User: The target is the ribosomal silencing factor RsfS from Salinispira pacifica: MSENMSEQMNEQEIHREAVKNTARFMDEIKLEDVVTLDFQGKSSITDYYIIATVNSYGQLRGAVKRLHEYFYQQQIDCRGGKKQSEEDNWTLLDCDYFIIHLMTKEARAFYDLEKLWFEAERLETGA

The starting minibinder is: NKIIKELEESYERNQKPLEKTIKKLINEPLSKDDRQNTLRMIATIIEILQIIVELIEKAIKAMQ

Structure prediction before any mutation:
Amino acid sequence: MSENMSEQMNEQEIHREAVKNTARFMDEIKLEDVVTLDFQGKSSITDYYIIATVNSYGQLRGAVKRLHEYFYQQQIDCRGGKKQSEEDNWTLLDCDYFIIHLMTKEARAFYDLEKLWFEAERLETGA
Amino acid sequence: NKIIKELEESYERNQKPLEKTIKKLINEPLSKDDRQNTLRMIATIIEILQIIVELIEKAIKAMQ
Repeated sequence: MSENMSEQMNEQEIHREAVKNTARFMDEIKLEDVVTLDFQGKSSITDYYIIATVNSYGQLRGAVKRLHEYFYQQQIDCRGGKKQSEEDNWTLLDCDYFIIHLMTKEARAFYDLEKLWFEAERLETGA
Repeated sequence: NKIIKELEESYERNQKPLEKTIKKLINEPLSKDDRQNTLRMIATIIEILQIIVELIEKAIKAMQ
């Protein structure tokens, strides 16, 4: 292998697979409406978001615990979510090249990030 | 015009949680981890605002 493009593609593939596997795990532990946004290098803060709905404080606490255990097993660095309260409607886990947003249904509808991103992506491609 | 108005309302809607989150960063005694998490939330809201501005700009171009 003699090209830097091949090495960079392998890292991007590893990141993409890690994000896909994380989203699958989040669906398996019953987080609702798991959605992945791929910024395609256009965000200055991360490469992916994974957005999911939590329906109770108990589900939020359990999900954060299981996600940190999962990331430890997968050797993924991830920070945040350690101090939750019942009033929190938005919990953020920062895994460097991707960010997980755990939101109540109301918070998710308020920010509406996935619709805004799909609209921006559609206009950018000229479709 | 309708699309631009909806985008302006979305932009305005996001000002309140941005202000609240910034005030949390300034006024509350946050741990190092909580401060970093709060900064990430601010960054996320700012990215939402940037997407809205991009959509407004493209809508204006479409109107000429």

Where do they meet?

Advisor: The binder's second helix crosses target strand residues W90, L92 and D94, between the I45 loop and helical L116. Its first helix touches target F110 and Y111. Every binding verdict is a prediction from a modelled interface, and the structures too are computed rather than measured.

User: Binder R40 salt-bridges target D94, packs against L92 and hydrogen-bonds to the I45 backbone, while binder K58 touches target L123. What's the verdict on R40K+K58H?

Advisor: Favourable: predicted binding improves, making this the current lead. K40 keeps the salt bridge and packing but loses the hydrogen bond, and H58 still touches target L123. These contacts don't explain the gain.

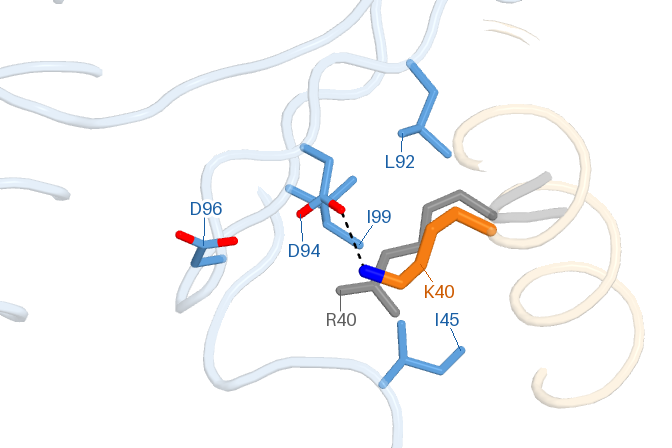
R40K beside target I45, L92 and D94, with the old side chain gray, the new one orange and target residues blue. In every panel, a dashed line is a polar contact in that particular model; the description keeps to bonds found in a majority of the models.

User: Binder N14 grazes target F110 and Y111, and K40 contacts target L92 and D94. Would N14Y+K40R bind less well than the current lead?

Advisor: No, it is predicted to bind better, and both substitutions carry forward. Y14 packs against target W90, Y111 and L116 and hydrogen-bonds to the Y111 backbone. R40 keeps the salt bridge and bonds to the target's I45 and D96 backbones. Filling a hydrophobic patch and anchoring the loops could both help.

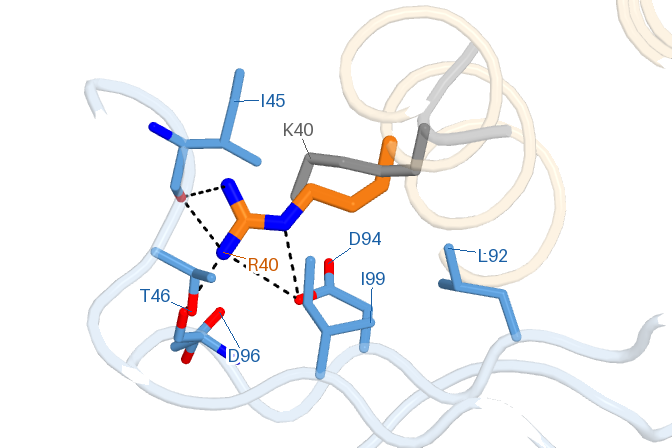
K40R near target I45, D94 and D96.

User: Binder A43 hardly reaches target I45, and binder I48 rests on target L113. Is binding enhanced by A43M+I48M?

Advisor: No, it is essentially unaltered in the model, so the lead stays. M43 packs against target I45, and M48 adds L116 and W117. Packing lost elsewhere may offset this.

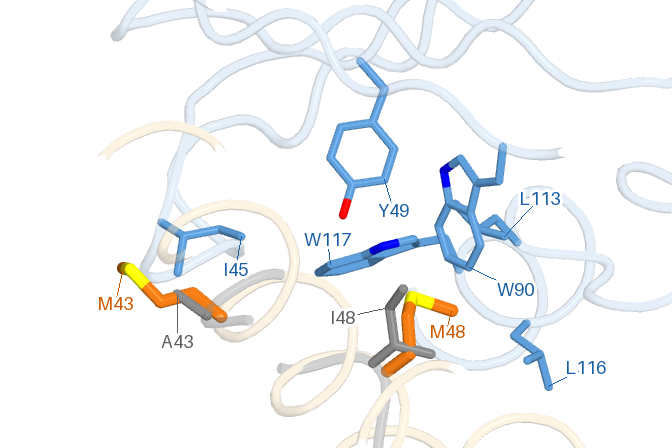
A43M+I48M near target I45, L113, L116 and W117.

User: Binder R13 lies against target F110 and Y111, and I52 against target L116. Does R13I+I52F improve binding?

Advisor: No, it makes predicted binding far worse. Both new residues keep those partners, but binder Y14 loses target L116. The bulkier F52 may displace it, or position 13 may miss its long, charged side chain.

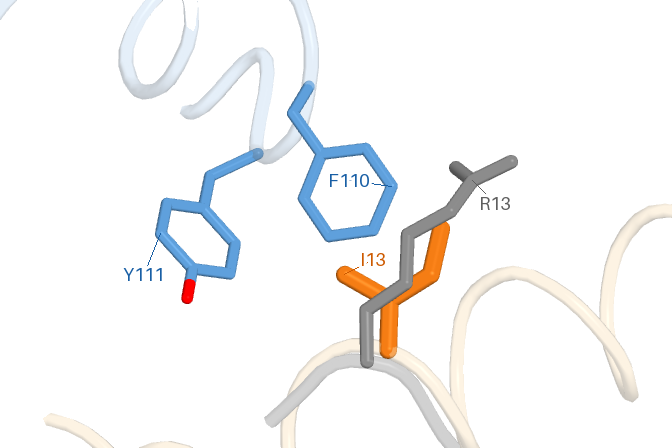
R13I beside target F110 and Y111.

User: Binder D33 touches target R79, and I52 touches target L116. What's the verdict on D33N+I52L?

Advisor: Neutral. Predicted binding is unchanged, and the lead stands. Both similarly sized replacements keep their partners, so the charge at 33 seems dispensable. Binder Y14 loses target L116 here too, so that loss alone hardly explains the previous drop.

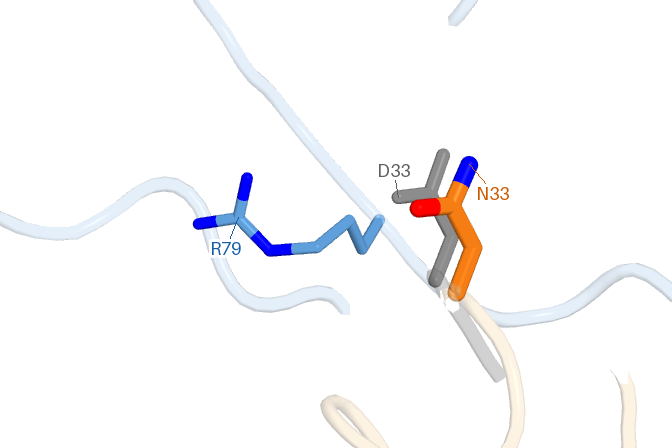
D33N beside target R79.

User: Binder E6 skims target K115, while Y14 contacts target W90, Y111 and L116. Would E6S+Y14H bind less well?

Advisor: Yes, much less well, by prediction. S6 has no lasting contact, and H14 retains only packing on Y111, without the backbone hydrogen bond. The smaller, more polar ring probably cannot span the patch, although E6S isn't tested separately.

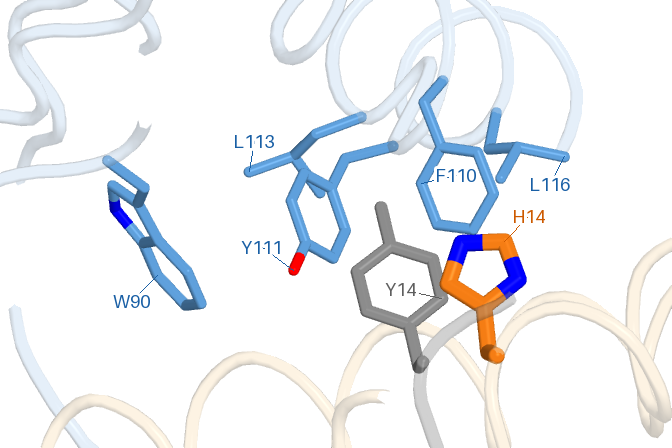
Y14H near target W90, Y111 and L116.

User: Binder N37 packs on target R79 and G80 and hydrogen-bonds to the R79 and L92 backbones. Binder E47 bonds to target S43 and S44 and touches I45. Is binding enhanced by N37Y+E47T?

Advisor: No, predicted binding is diminished. Y37 keeps the L92 bond but loses R79, and T47 only brushes the target's serine loop. Threonine is probably too short to replace glutamate's hydrogen bonds, and either substitution could contribute.

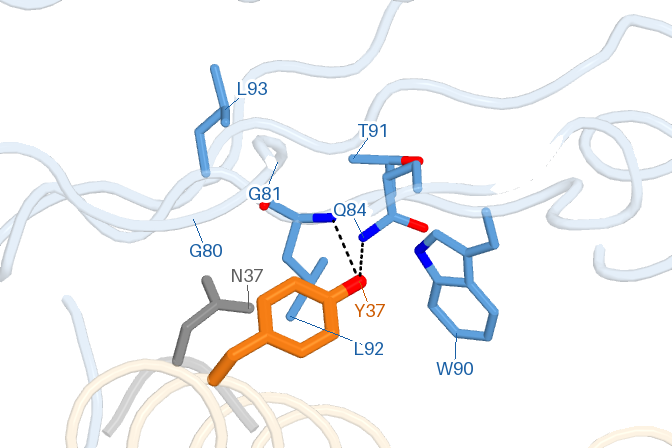
N37Y near target G80 and L92.

User: Binder M41 sits on target W90 and L92, and I51 scarcely meets target L116 and A120. Does M41F+I51R improve binding?

Advisor: Yes, in the prediction, and this becomes the current lead. F41 keeps methionine's partners. R51 hydrogen-bonds to the target's L116 backbone, packs against W117 and salt-bridges E119. Arginine's reach and charge plausibly suit this acidic loop.

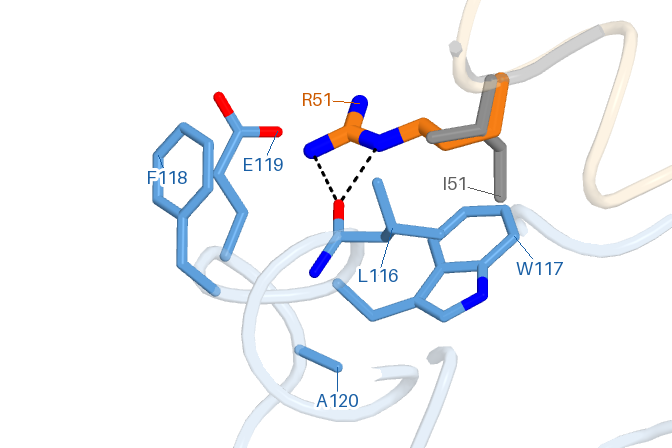
I51R near target L116, W117 and E119.

User: In this lead, binder R13 hydrogen-bonds to the target's F110 backbone and packs on F110 and Y111. Binder L55 touches target L116. What's the verdict on R13L+L55W?

Advisor: Unfavourable, with weaker predicted binding. L13 keeps only the F110 packing, while W55 trades packing on L116 for a bond to its backbone. Leucine's side chain cannot donate a hydrogen bond, which may matter, as may tryptophan's bulk.

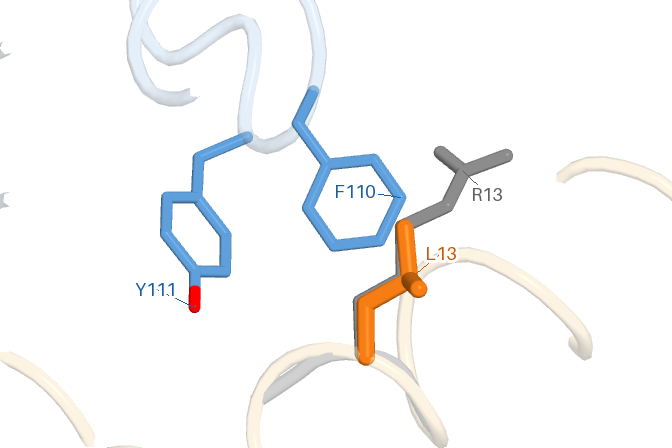
R13L beside target F110 and Y111.

User: Binder F41 covers target W90 and L92, and binder T44 touches target I45 and L92. Would F41V+T44W bind less well?

Advisor: Yes, the predicted loss is large. V41 loses W90. W44 hydrogen-bonds to target Y49 and reaches W90, H101 and L113, but binder D33 and N37 lose target R79. The large ring may shift the helix, and valine may leave a gap.

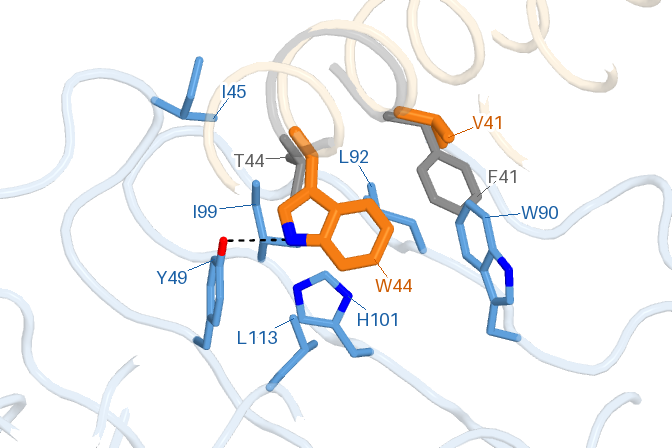
F41V+T44W near target Y49, W90, L92 and H101.

User: Binder D33 and Q36 both rest against target R79. Is binding enhanced by D33E+Q36N?

Advisor: No, it is computed to weaken. E33 keeps R79 and gains a salt bridge to target K82, but N36 loses steady contact, and binder N37 loses its bond to the target's D94 backbone. Asparagine may be too short at 36.

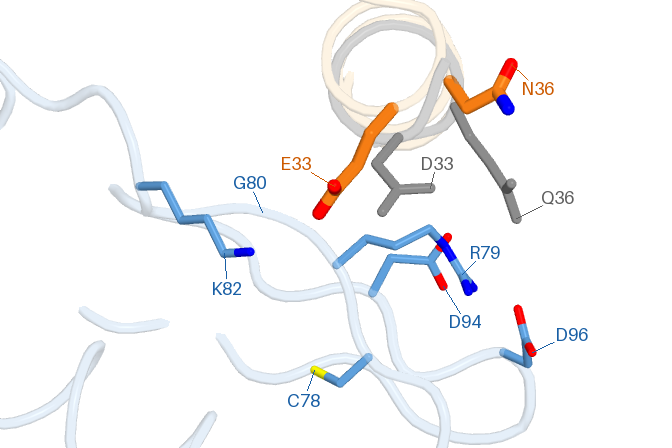
D33E+Q36N near target R79 and K82.

User: Binder E8 has no stable target contact, and F41 lies on target W90 and L92. Does E8Q+F41M improve binding?

Advisor: No, it's predicted to be roughly neutral, so the lead stays. Q8 makes no steady contact either, and M41 keeps both partners. Since methionine serves about as well, I51R probably supplies most of the gain from M41F+I51R.

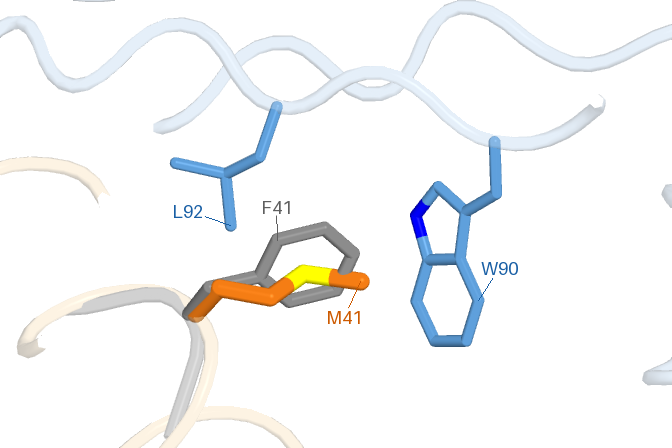
F41M beside target W90 and L92.

User: Binder R13 bonds to the target's F110 backbone and packs on F110 and Y111, while Q36 touches target R79. What's the verdict on R13K+Q36K?

Advisor: Neutral, with no real change in modelled binding and no new lead. K13 preserves those contacts, and K36 still reaches R79. Lysine apparently provides enough length at both positions, plus a hydrogen-bond donor at 13.

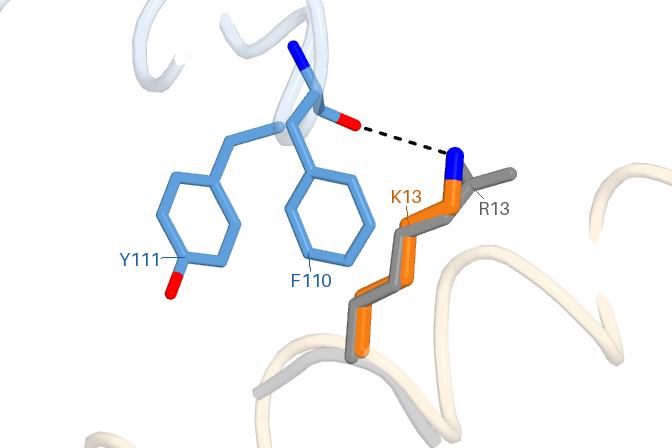
R13K beside target F110 and Y111.

User: Binder R40 salt-bridges target D94 and bonds to the I45 and D96 backbones. Binder F41 contacts target W90 and L92. Would R40K+F41M bind less well?

Advisor: No, about as well in the model, and the lead holds. K40 loses the salt bridge and D96 bond but keeps the I45 bond and adds packing on target L92 and I99, perhaps compensating. M41 keeps both partners.

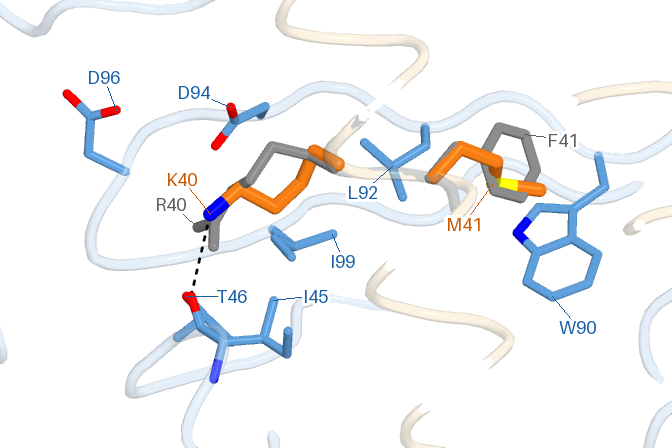
R40K+F41M near target I45, W90, L92 and D94.

User: Binder P17 touches target Y111, and F41 touches target W90 and L92. Is binding enhanced by P17L+F41M?

Advisor: No, predicted binding is essentially unaltered, so neither is kept. L17 adds target W90 and M41 retains its partners, but binder K20 loses a salt bridge to target D88, and binder D33 and Q36 lose R79. These shifts may cancel.

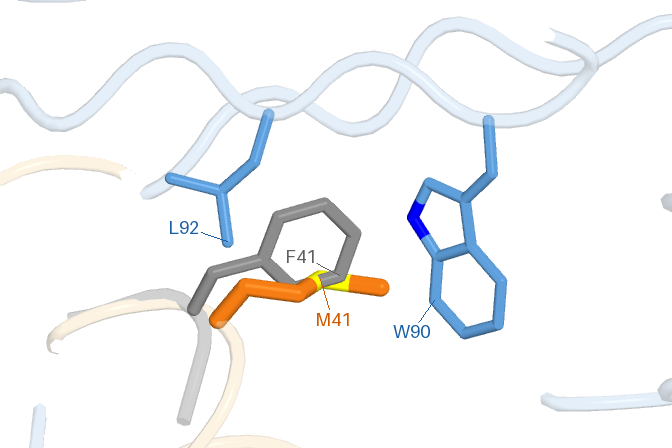
F41M against target W90 and L92.

User: Binder R13 engages target F110 and Y111. Binder N37 packs on target R79 and G80 and bonds to the L92 and D94 backbones. Does R13M+N37E improve binding?

Advisor: No, predicted binding is far worse. M13 keeps the packing but loses the F110 hydrogen bond. E37 bonds to the target's G81 backbone instead of the strand. Glutamate lacks asparagine's donor group and brings negative charge near target D94, so both substitutions may hurt.

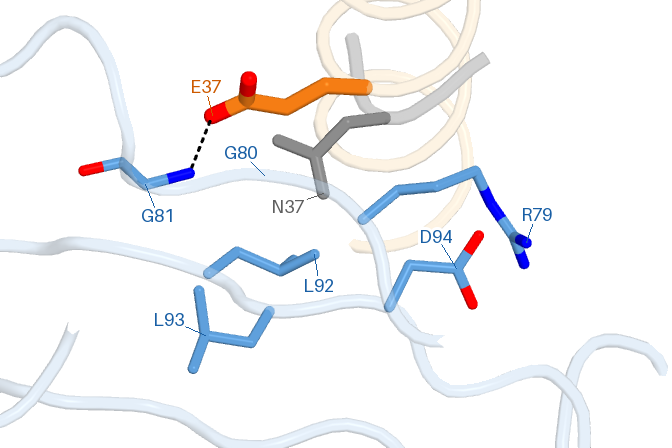
R13M+N37E, showing position 37 near target G80, G81, L92 and D94.

User: Which design is best overall?

Advisor: The one carrying N14Y+M41F+I51R+K58H, with R40 restored. It is predicted to bind far better than the start, with a confidently modelled interface: NKIIKELEESYERYQKPLEKTIKKLINEPLSKDDRQNTLRFIATIIEILQRIVELIEHAIKAMQ

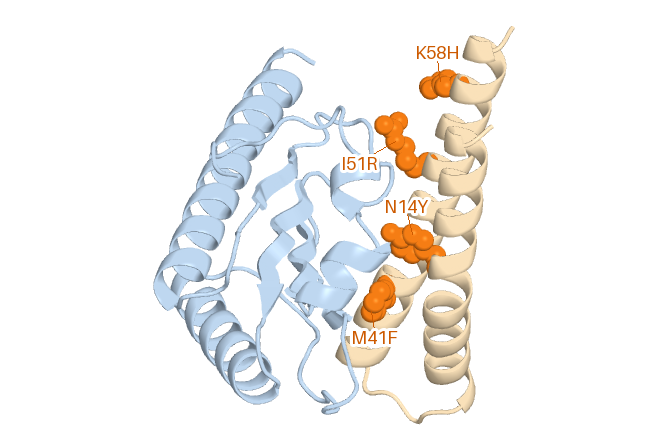
The final complex, with the target pale blue, the binder pale orange and side chains differing from the start as orange spheres.

User: What does this target want from a binder?

Advisor: The predictions favor a hydrophobic centre with polar anchors around it, though paired substitutions make individual credit uncertain. In the centre, they favor tyrosine at binder position 14 against target W90, Y111 and L116, and phenylalanine or methionine at 41 over W90 and L92. Medium-sized hydrophobic residues suit 48 and 52, near target L113 and L116.

Around that, they favor arginine at 51 for target E119, and arginine or lysine at both 13, by the F110 backbone, and 40, by D94. Asparagine at 37 bonds to the target's strand backbone, glutamate at 47 holds its S43 and S44 loop, and glutamine or lysine at 36 reaches R79.

They disfavor variants with hydrophobic residues at 13, shorter side chains at 14, 36, 41 or 47, tyrosine or glutamate at 37, or large rings at 44, 52 or 55. Extra contacts alone do not ensure better predicted binding, particularly when existing ones are lost.